# Side-chain swaps in a nanobody against an ankyrin repeat protein

The target, an ankyrin repeat domain-containing protein from Streptomycetaceae: MTMADALKRENPWTPAHQAVELSEHATLTRVLDEGADADEVCCRMNLLMHAIDTEVDVANQSGEPIDSALTAVLLAYGADPHLAVNGETAYDWASELRHDMAIRLMDRFSTRQAKLKARFRSIRRR

The starting binder, a 122-residue nanobody: ELQLVESGGGLVQAGGSLTVSCAASGFGGRIILMGWSRQAPGKERELVAGINRYGGTFYADTVKGRFTISRDNAKNTLYLQMNSLKPEDTAMYYCARAAVDYRGGGTPQIYWGQGTQVTVSG

Predicted starting complex, target first:
């Protein structure tokens, strides 16, 4: 068994979490389209937490600015940044890791969802 | 280029303990997994232990409970503590690191050391 086989077999990641770990945006989108839960928990983190941590790890190891593409994809698929795993949220992780763009994206999507819910309630009462 | 150098192999009596180490230097991309594999003469290389970048560990069933993988990030060094050693643990032990391109989208590249021999007598 190779290390590459071990990454696939012995790594505890689910398919969605594996796509996040490897920064495979297209694979993540495909797995989500196939019905994976955007709030899926693996290894004491949900997908949004894992994306935030991965984006910071990429930046730290490369020296490049923090990318936000994984975070944005998950938010577009309805990931909830307020869900707690072991008492912590994606906001807590983004704050500790200084991933400011992730905080801005999570705020933007939360505001957008509140506006959509208000519009839905208004339509239903008419 | 990322270089991996194992050390700490040797001859040990059955039931004994040994720690092997792997020092890393140079650069090979974003490291996502580190591990230990072994190869006995006439056998295929077998992964025995791994550790991910979050500190999560996994082990082959044949070594679970006897072997412990750990790392020291400050020294850029990976360890394998082997306890309750058996003659069937005799093998060349190789450390490995899996690396991906920082921008994603590629198959992880695997870097190997040259190995350190562990021989268990009795």
């Amino acid at each position: 068994m190779t290390m590459a086989d071990a990454l696939k077999r012995e790594n505890p990641w689910t398919p969605a979490h594996q796509a996040v770990e490897l920064s495979e945006h297209a694979t993540l989108t495909r797995v989500l389209d196939e019905g994976a839960d955007a709030d899926e928990v693996c290894c004491r983190m949900n997908l949004l937490m894992h994306a935030i941590d991965t984006e910071v790890d990429v930046a730290n190891q490369s020296g490049e600015p923090i990318d936000s593409a994984l975070t944005a994809v998950l938010l577009a698929y309805g990931a909830d940044p307020h869900l707690a795993v072991n008492g912590e949220t994606a906001y807590d992780w983004a704050s500790e890791l200084r991933h400011d763009m992730a905080i801005r994206l999570m705020d933007r999507f939360s505001t957008r969802q509140a506006k959509l819910k208000a519009r839905f309630r208004s339509i239903r009462r008419r | 280029e990322l270089q991996l150098v194992e050390s700490g192999g040797g001859l040990v009596q059955a039931g004994g303990s040994l720690t092997v180490s792997c020092a890393a230097s140079g650069f090979g991309g974003r490291i996502i997994l580190m591990g230990w594999s072994r190869q006995a003469p006439g056998k295929e290389r077998e992964l025995v232990a791994g550790i991910n970048r979050y500190g999560g560990t996994f082990y082959a069933d044949t070594v679970k409970g006897r072997f412990t993988i750990s790392r020291d990030n400050a020294k850029n060094t990976l360890y394998l503590q082997m306890n309750s050693l058996k003659p069937e643990d005799t093998a060349m032990y190789y450390c490995a690191r899996a690396a991906v391109d920082y921008r994603g989208g590629g198959t992880p590249q695997i870097y190997w050391g040259q190995g350190t021999q562990v021989t268990v007598s009795g």

The site is largely helical. Near the target's N terminus, M3, A6 and L7 offer a nonpolar patch. Target E21, D53 and D57 form an acidic cluster, with further packing surfaces at W13 and M45 and at V58, Q61 and S62.

Every verdict on binding is a prediction from a computed structure; neither is measured. Each mutant is compared with the template, the best design so far. Numbering is sequential along each chain and follows no antibody scheme.

## I32D

The predicted change in binding for I32D, in CDR1, is a decrease. The isoleucine rests against target L7, whereas the mutant cannot be placed reliably on the target. Aspartate probably offers the leucine too little nonpolar surface.

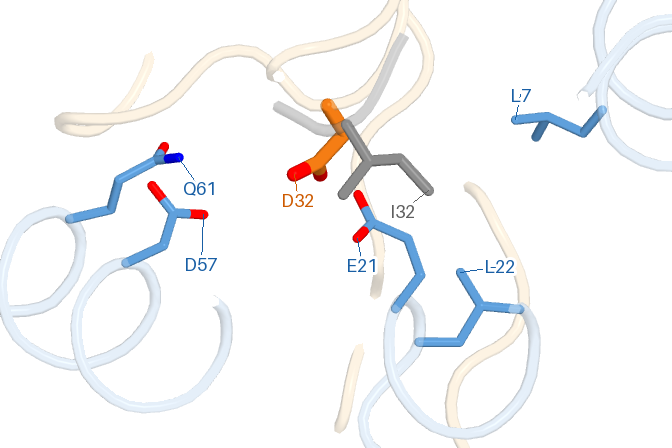
I32D laid onto the template's pose near target L7, E21 and D57, with the old side chain gray, the new one orange and target residues blue. These views use one predicted model apiece and draw its polar contacts as dashes; the text follows the consensus of the predictions, so the two can differ.

## I32H

With I32H, predicted affinity is diminished relative to the template. No dependable pose emerges to show what replaces the contact with target L7. Since largely neutral histidine also fares poorly, the likely problem in both swaps is the loss of aliphatic packing.

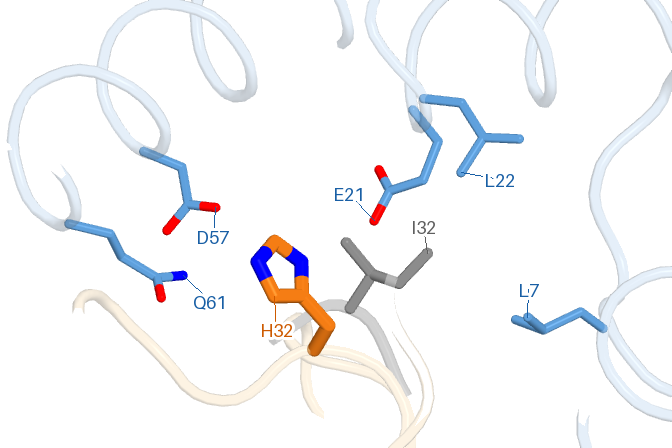
I32H overlaid on the template's pose, with target L7, L22 and Q61.

## R53I

The R53I mutant, in CDR2, is expected to bind worse and is dropped. The arginine forms salt bridges with target E21, D53 and D57 and a hydrogen bond to target T54. Isoleucine can supply none of these, which plausibly explains why the mutant finds no convincing pose.

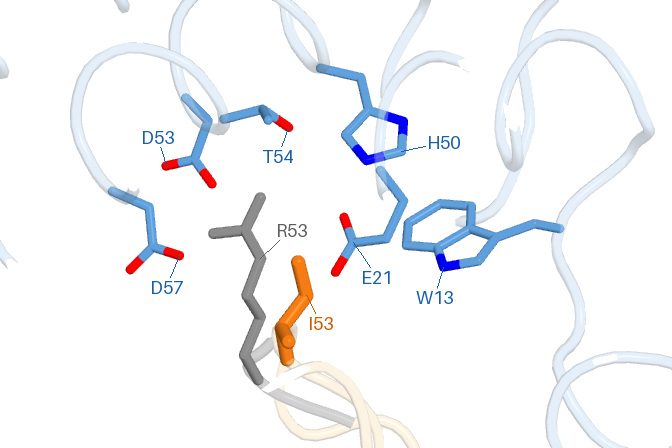
R53I laid onto the template's pose, among target E21, D53, T54 and D57.

## I31R

For I31R, in CDR1, the predicted outcome is a loss of affinity. Binder I31 hydrogen-bonds to target Q61 through its backbone, and the mutant's placement is uncertain. Arginine could in principle keep that bond, so the contacts do not explain the loss.

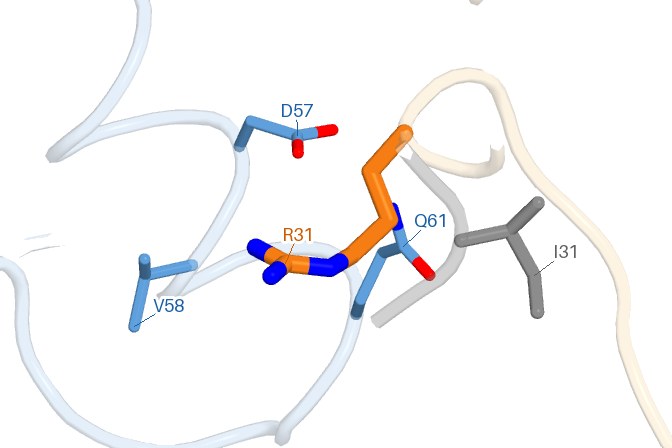
I31R overlaid on the template's pose, beside target D57, V58 and Q61.

## I110M

Modelling I110M, in CDR3, suggests essentially unchanged binding. Both side chains lie against target M3, as suits an exchange of nonpolar residues. Hydrogen bonds appear between binder N52 and target N11 and between the backbones of binder G105 and target L22, without evident benefit. The template keeps I110.

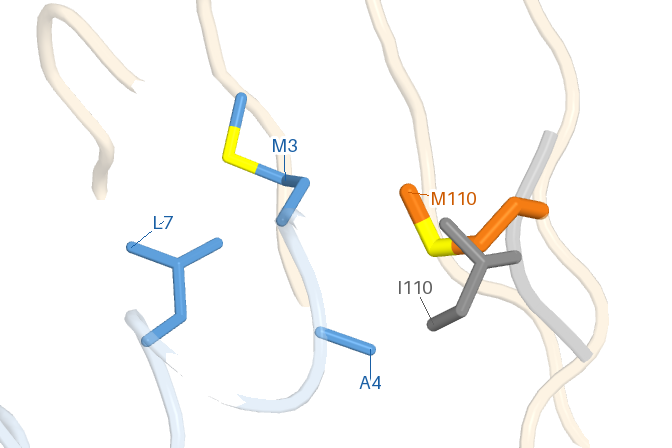
I110M with target M3, A4 and L7.

## Y102F

The computed change in binding for Y102F, in CDR3, is an increase. Phenylalanine gives up the tyrosine's hydrogen bond to the backbone of target Q61 but still presses against target Q61 and S62. The ring seems to be the useful part, and the hydroxyl may not repay the cost of shedding its water. This mutant becomes the template.

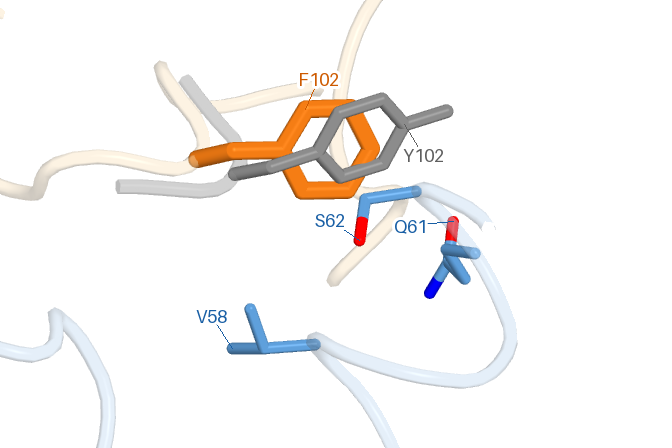
Y102F beside target V58, Q61 and S62.

## A98L

With A98L, in CDR3, predicted affinity stays near the template's. Alanine sits against target L7, while leucine only grazes target A4. Binder F102 gains contact with target V58, but binder L47 loses its backbone bond to target M1 and its contact with T2, and binder W112 leaves target M3. The added bulk brings no apparent net gain, so A98 stays.

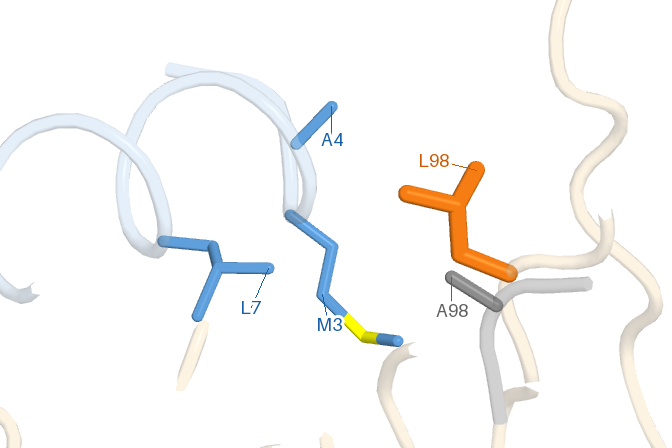
A98L with target M3, A4 and L7.

## A96K

The A96K mutant, at the base of CDR3, is predicted to bind worse and is set aside. Alanine nestles against target M3, which lysine scarcely meets. Binder L47 and W112 lose the same contacts as in A98L, so those losses alone are unlikely to be the cause. A long, charged side chain probably fits poorly beside the methionine.

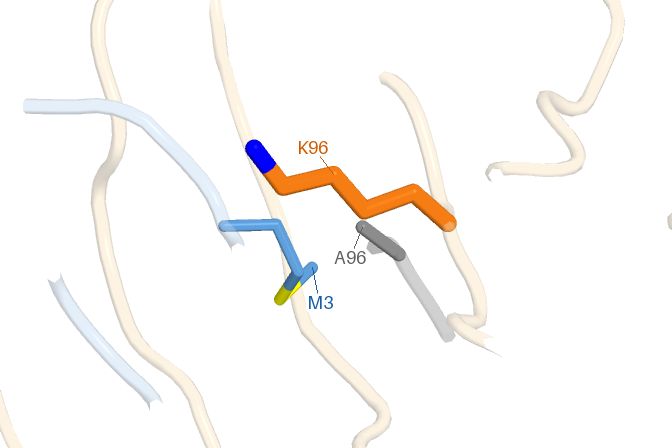
A96K next to target M3.

## G104P

For G104P, in CDR3, the predicted outcome is a gain of affinity. Glycine brushes target L22 and S23, and proline makes no lasting contact. Elsewhere, binder R30 gains a salt bridge to target E21 and binder V100 settles against target L22, while binder L47 leaves target T2. Proline restricts the backbone and may act indirectly by favoring a suitable loop shape. The template now carries Y102F/G104P.

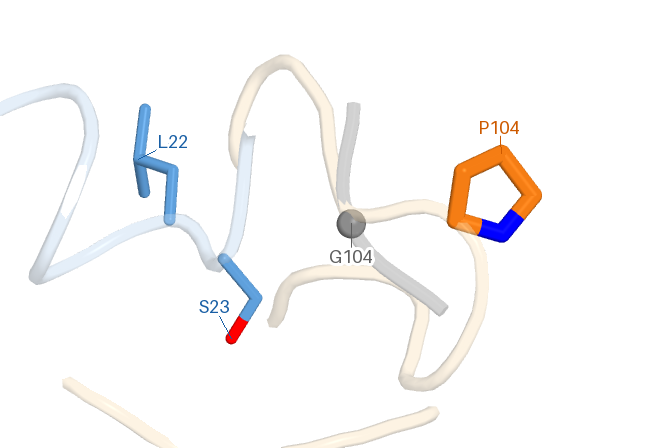
G104P near target L22 and S23.

## G106R

Modelling G106R, in CDR3, suggests far poorer binding. Glycine lightly touches target L22 and E24, and arginine keeps only a glancing contact with E24, forming no salt bridge. So small a difference does not account for the loss; the loop may need glycine's size or backbone freedom.

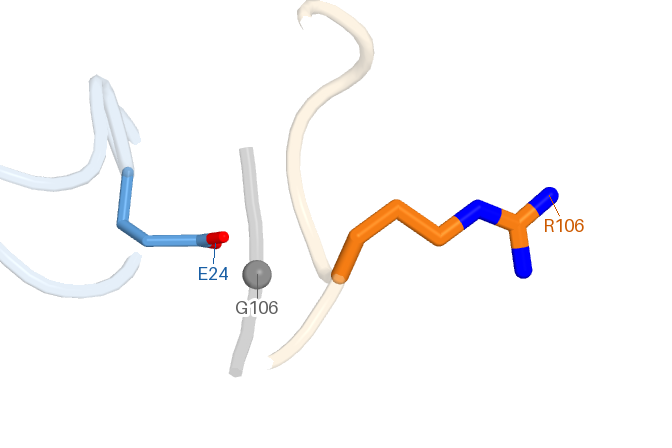
G106R near target E24.

## L33Q

The predicted change in binding for L33Q, in CDR1, is a large decrease. Leucine lies across target M3, A6 and L7, and the mutant has no trustworthy pose. Glutamine is similar in size, but its amide would presumably lack hydrogen-bond partners among these nonpolar side chains.

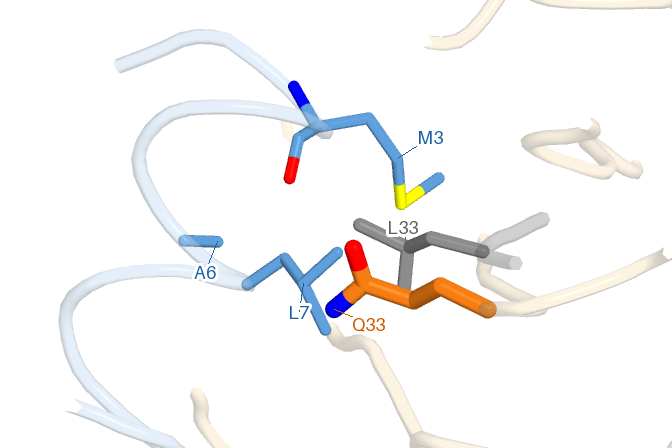
L33Q with target M3, A6 and L7.

## Y54F

With Y54F, in CDR2, predicted affinity improves over the template. Tyrosine contacts target W13 and M45 and hydrogen-bonds to target E21 and D53. Phenylalanine forfeits those bonds, keeps both packing partners and leans on target D53, while binder N52 gains a hydrogen bond to target E10. Again, ring packing appears to matter more than the hydroxyl. The swap joins the template.

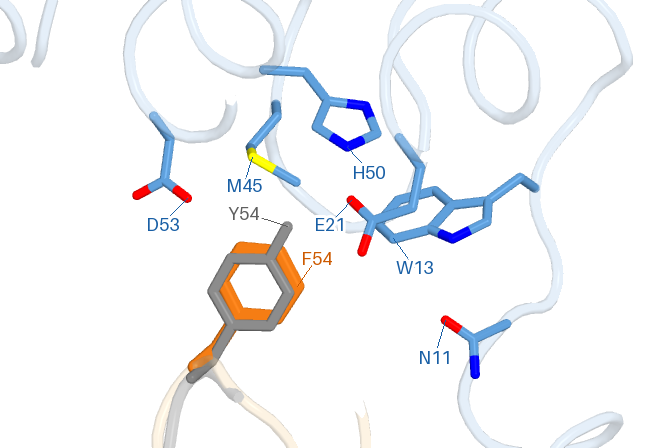
Y54F among target W13, E21, M45 and D53.

## G106E

The G106E mutant is expected to bind worse and is discarded. Glycine's faint contacts with target L22 and E24 give way to no consistent contact. Repulsion from target E24 could not explain the arginine result as well, so a need for glycine in this part of CDR3 is the simpler inference.

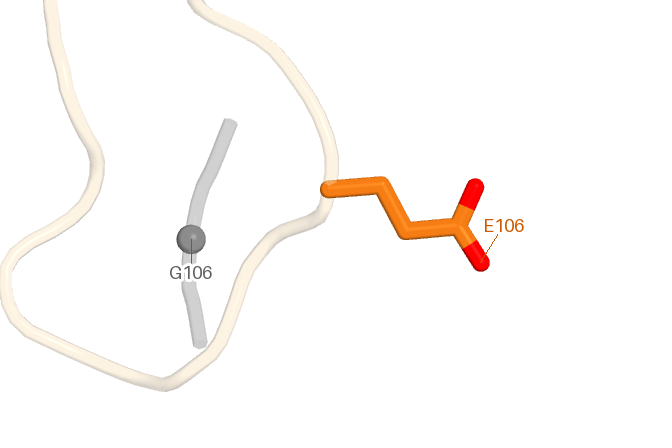
G106E, with the template laid onto the mutant's pose and no target residue near enough to draw.

## L33R

For L33R, the predicted outcome is a large loss of affinity. In the current template the leucine contacts target M3, A6, L7 and E10; with arginine, no reliable complex emerges. Even with an acidic partner at hand in target E10, arginine fares like glutamine, suggesting that this position needs a nonpolar side chain.

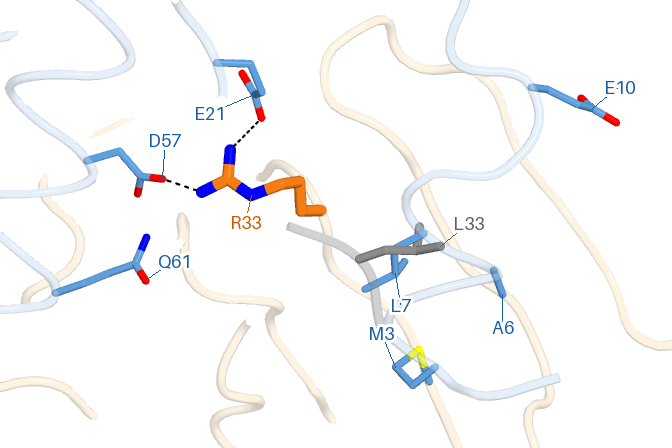
L33R with target M3, A6, L7 and E10.

## R30K

Modelling R30K, in CDR1, suggests much poorer binding. Lysine preserves the arginine's salt bridge to target E21, the hydrogen bond to that residue's backbone and the contact with target V58. It loses the salt bridge to target D57 and the packing against target D57 and Q61, and binder F54 parts from target D53. Charge alone seems insufficient: arginine's broad guanidinium group can probably span partners that lysine's single amine cannot. The template keeps R30.

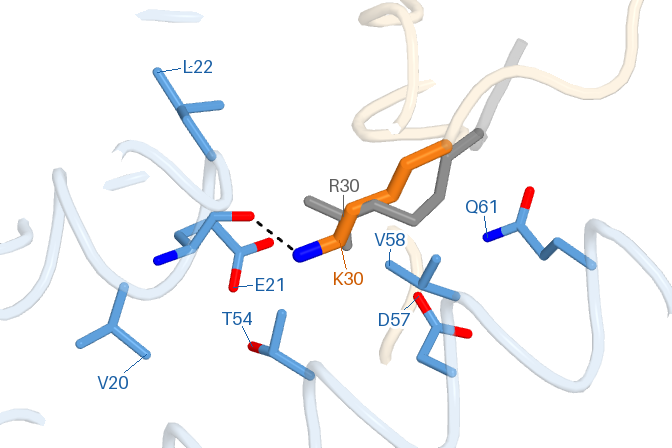
R30K among target E21, D57, V58 and Q61.

## The resulting design

The best design is Y54F/Y102F/G104P, predicted to bind far better than the starting nanobody, with a confidently modelled interface.

Its sequence: ELQLVESGGGLVQAGGSLTVSCAASGFGGRIILMGWSRQAPGKERELVAGINRFGGTFYADTVKGRFTISRDNAKNTLYLQMNSLKPEDTAMYYCARAAVDFRPGGTPQIYWGQGTQVTVSG

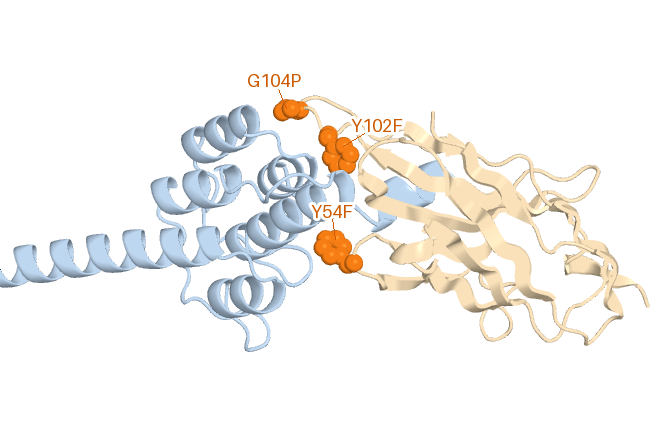
The whole final complex, with the target pale blue, the binder pale orange and the Y54F/Y102F/G104P side chains as orange spheres.

## What this target wants from a binder

The predictions favor arginines at binder positions 30 and 53, which between them engage the acidic cluster of target E21, D53 and D57. Over the target's nonpolar N-terminal patch they favor aliphatic side chains at binder positions 32 and 33, and alanine over lysine at 96. Binder positions 98 and 110 tolerate the nonpolar alternatives tried, without gain.

At binder positions 54 and 102, phenylalanine is preferred to tyrosine despite the hydrogen bonds given up. One ring meets target W13 and M45, the other target V58, Q61 and S62. In CDR3, proline at 104 and glycine at 106 are favored, probably for loop shape, since neither makes much contact.

The swaps to avoid, on these predictions, are polar or charged residues at binder positions 32, 33 and 96, arginine at 31, either charge at 106, and replacement of R30 or R53, including even the conservative lysine at 30.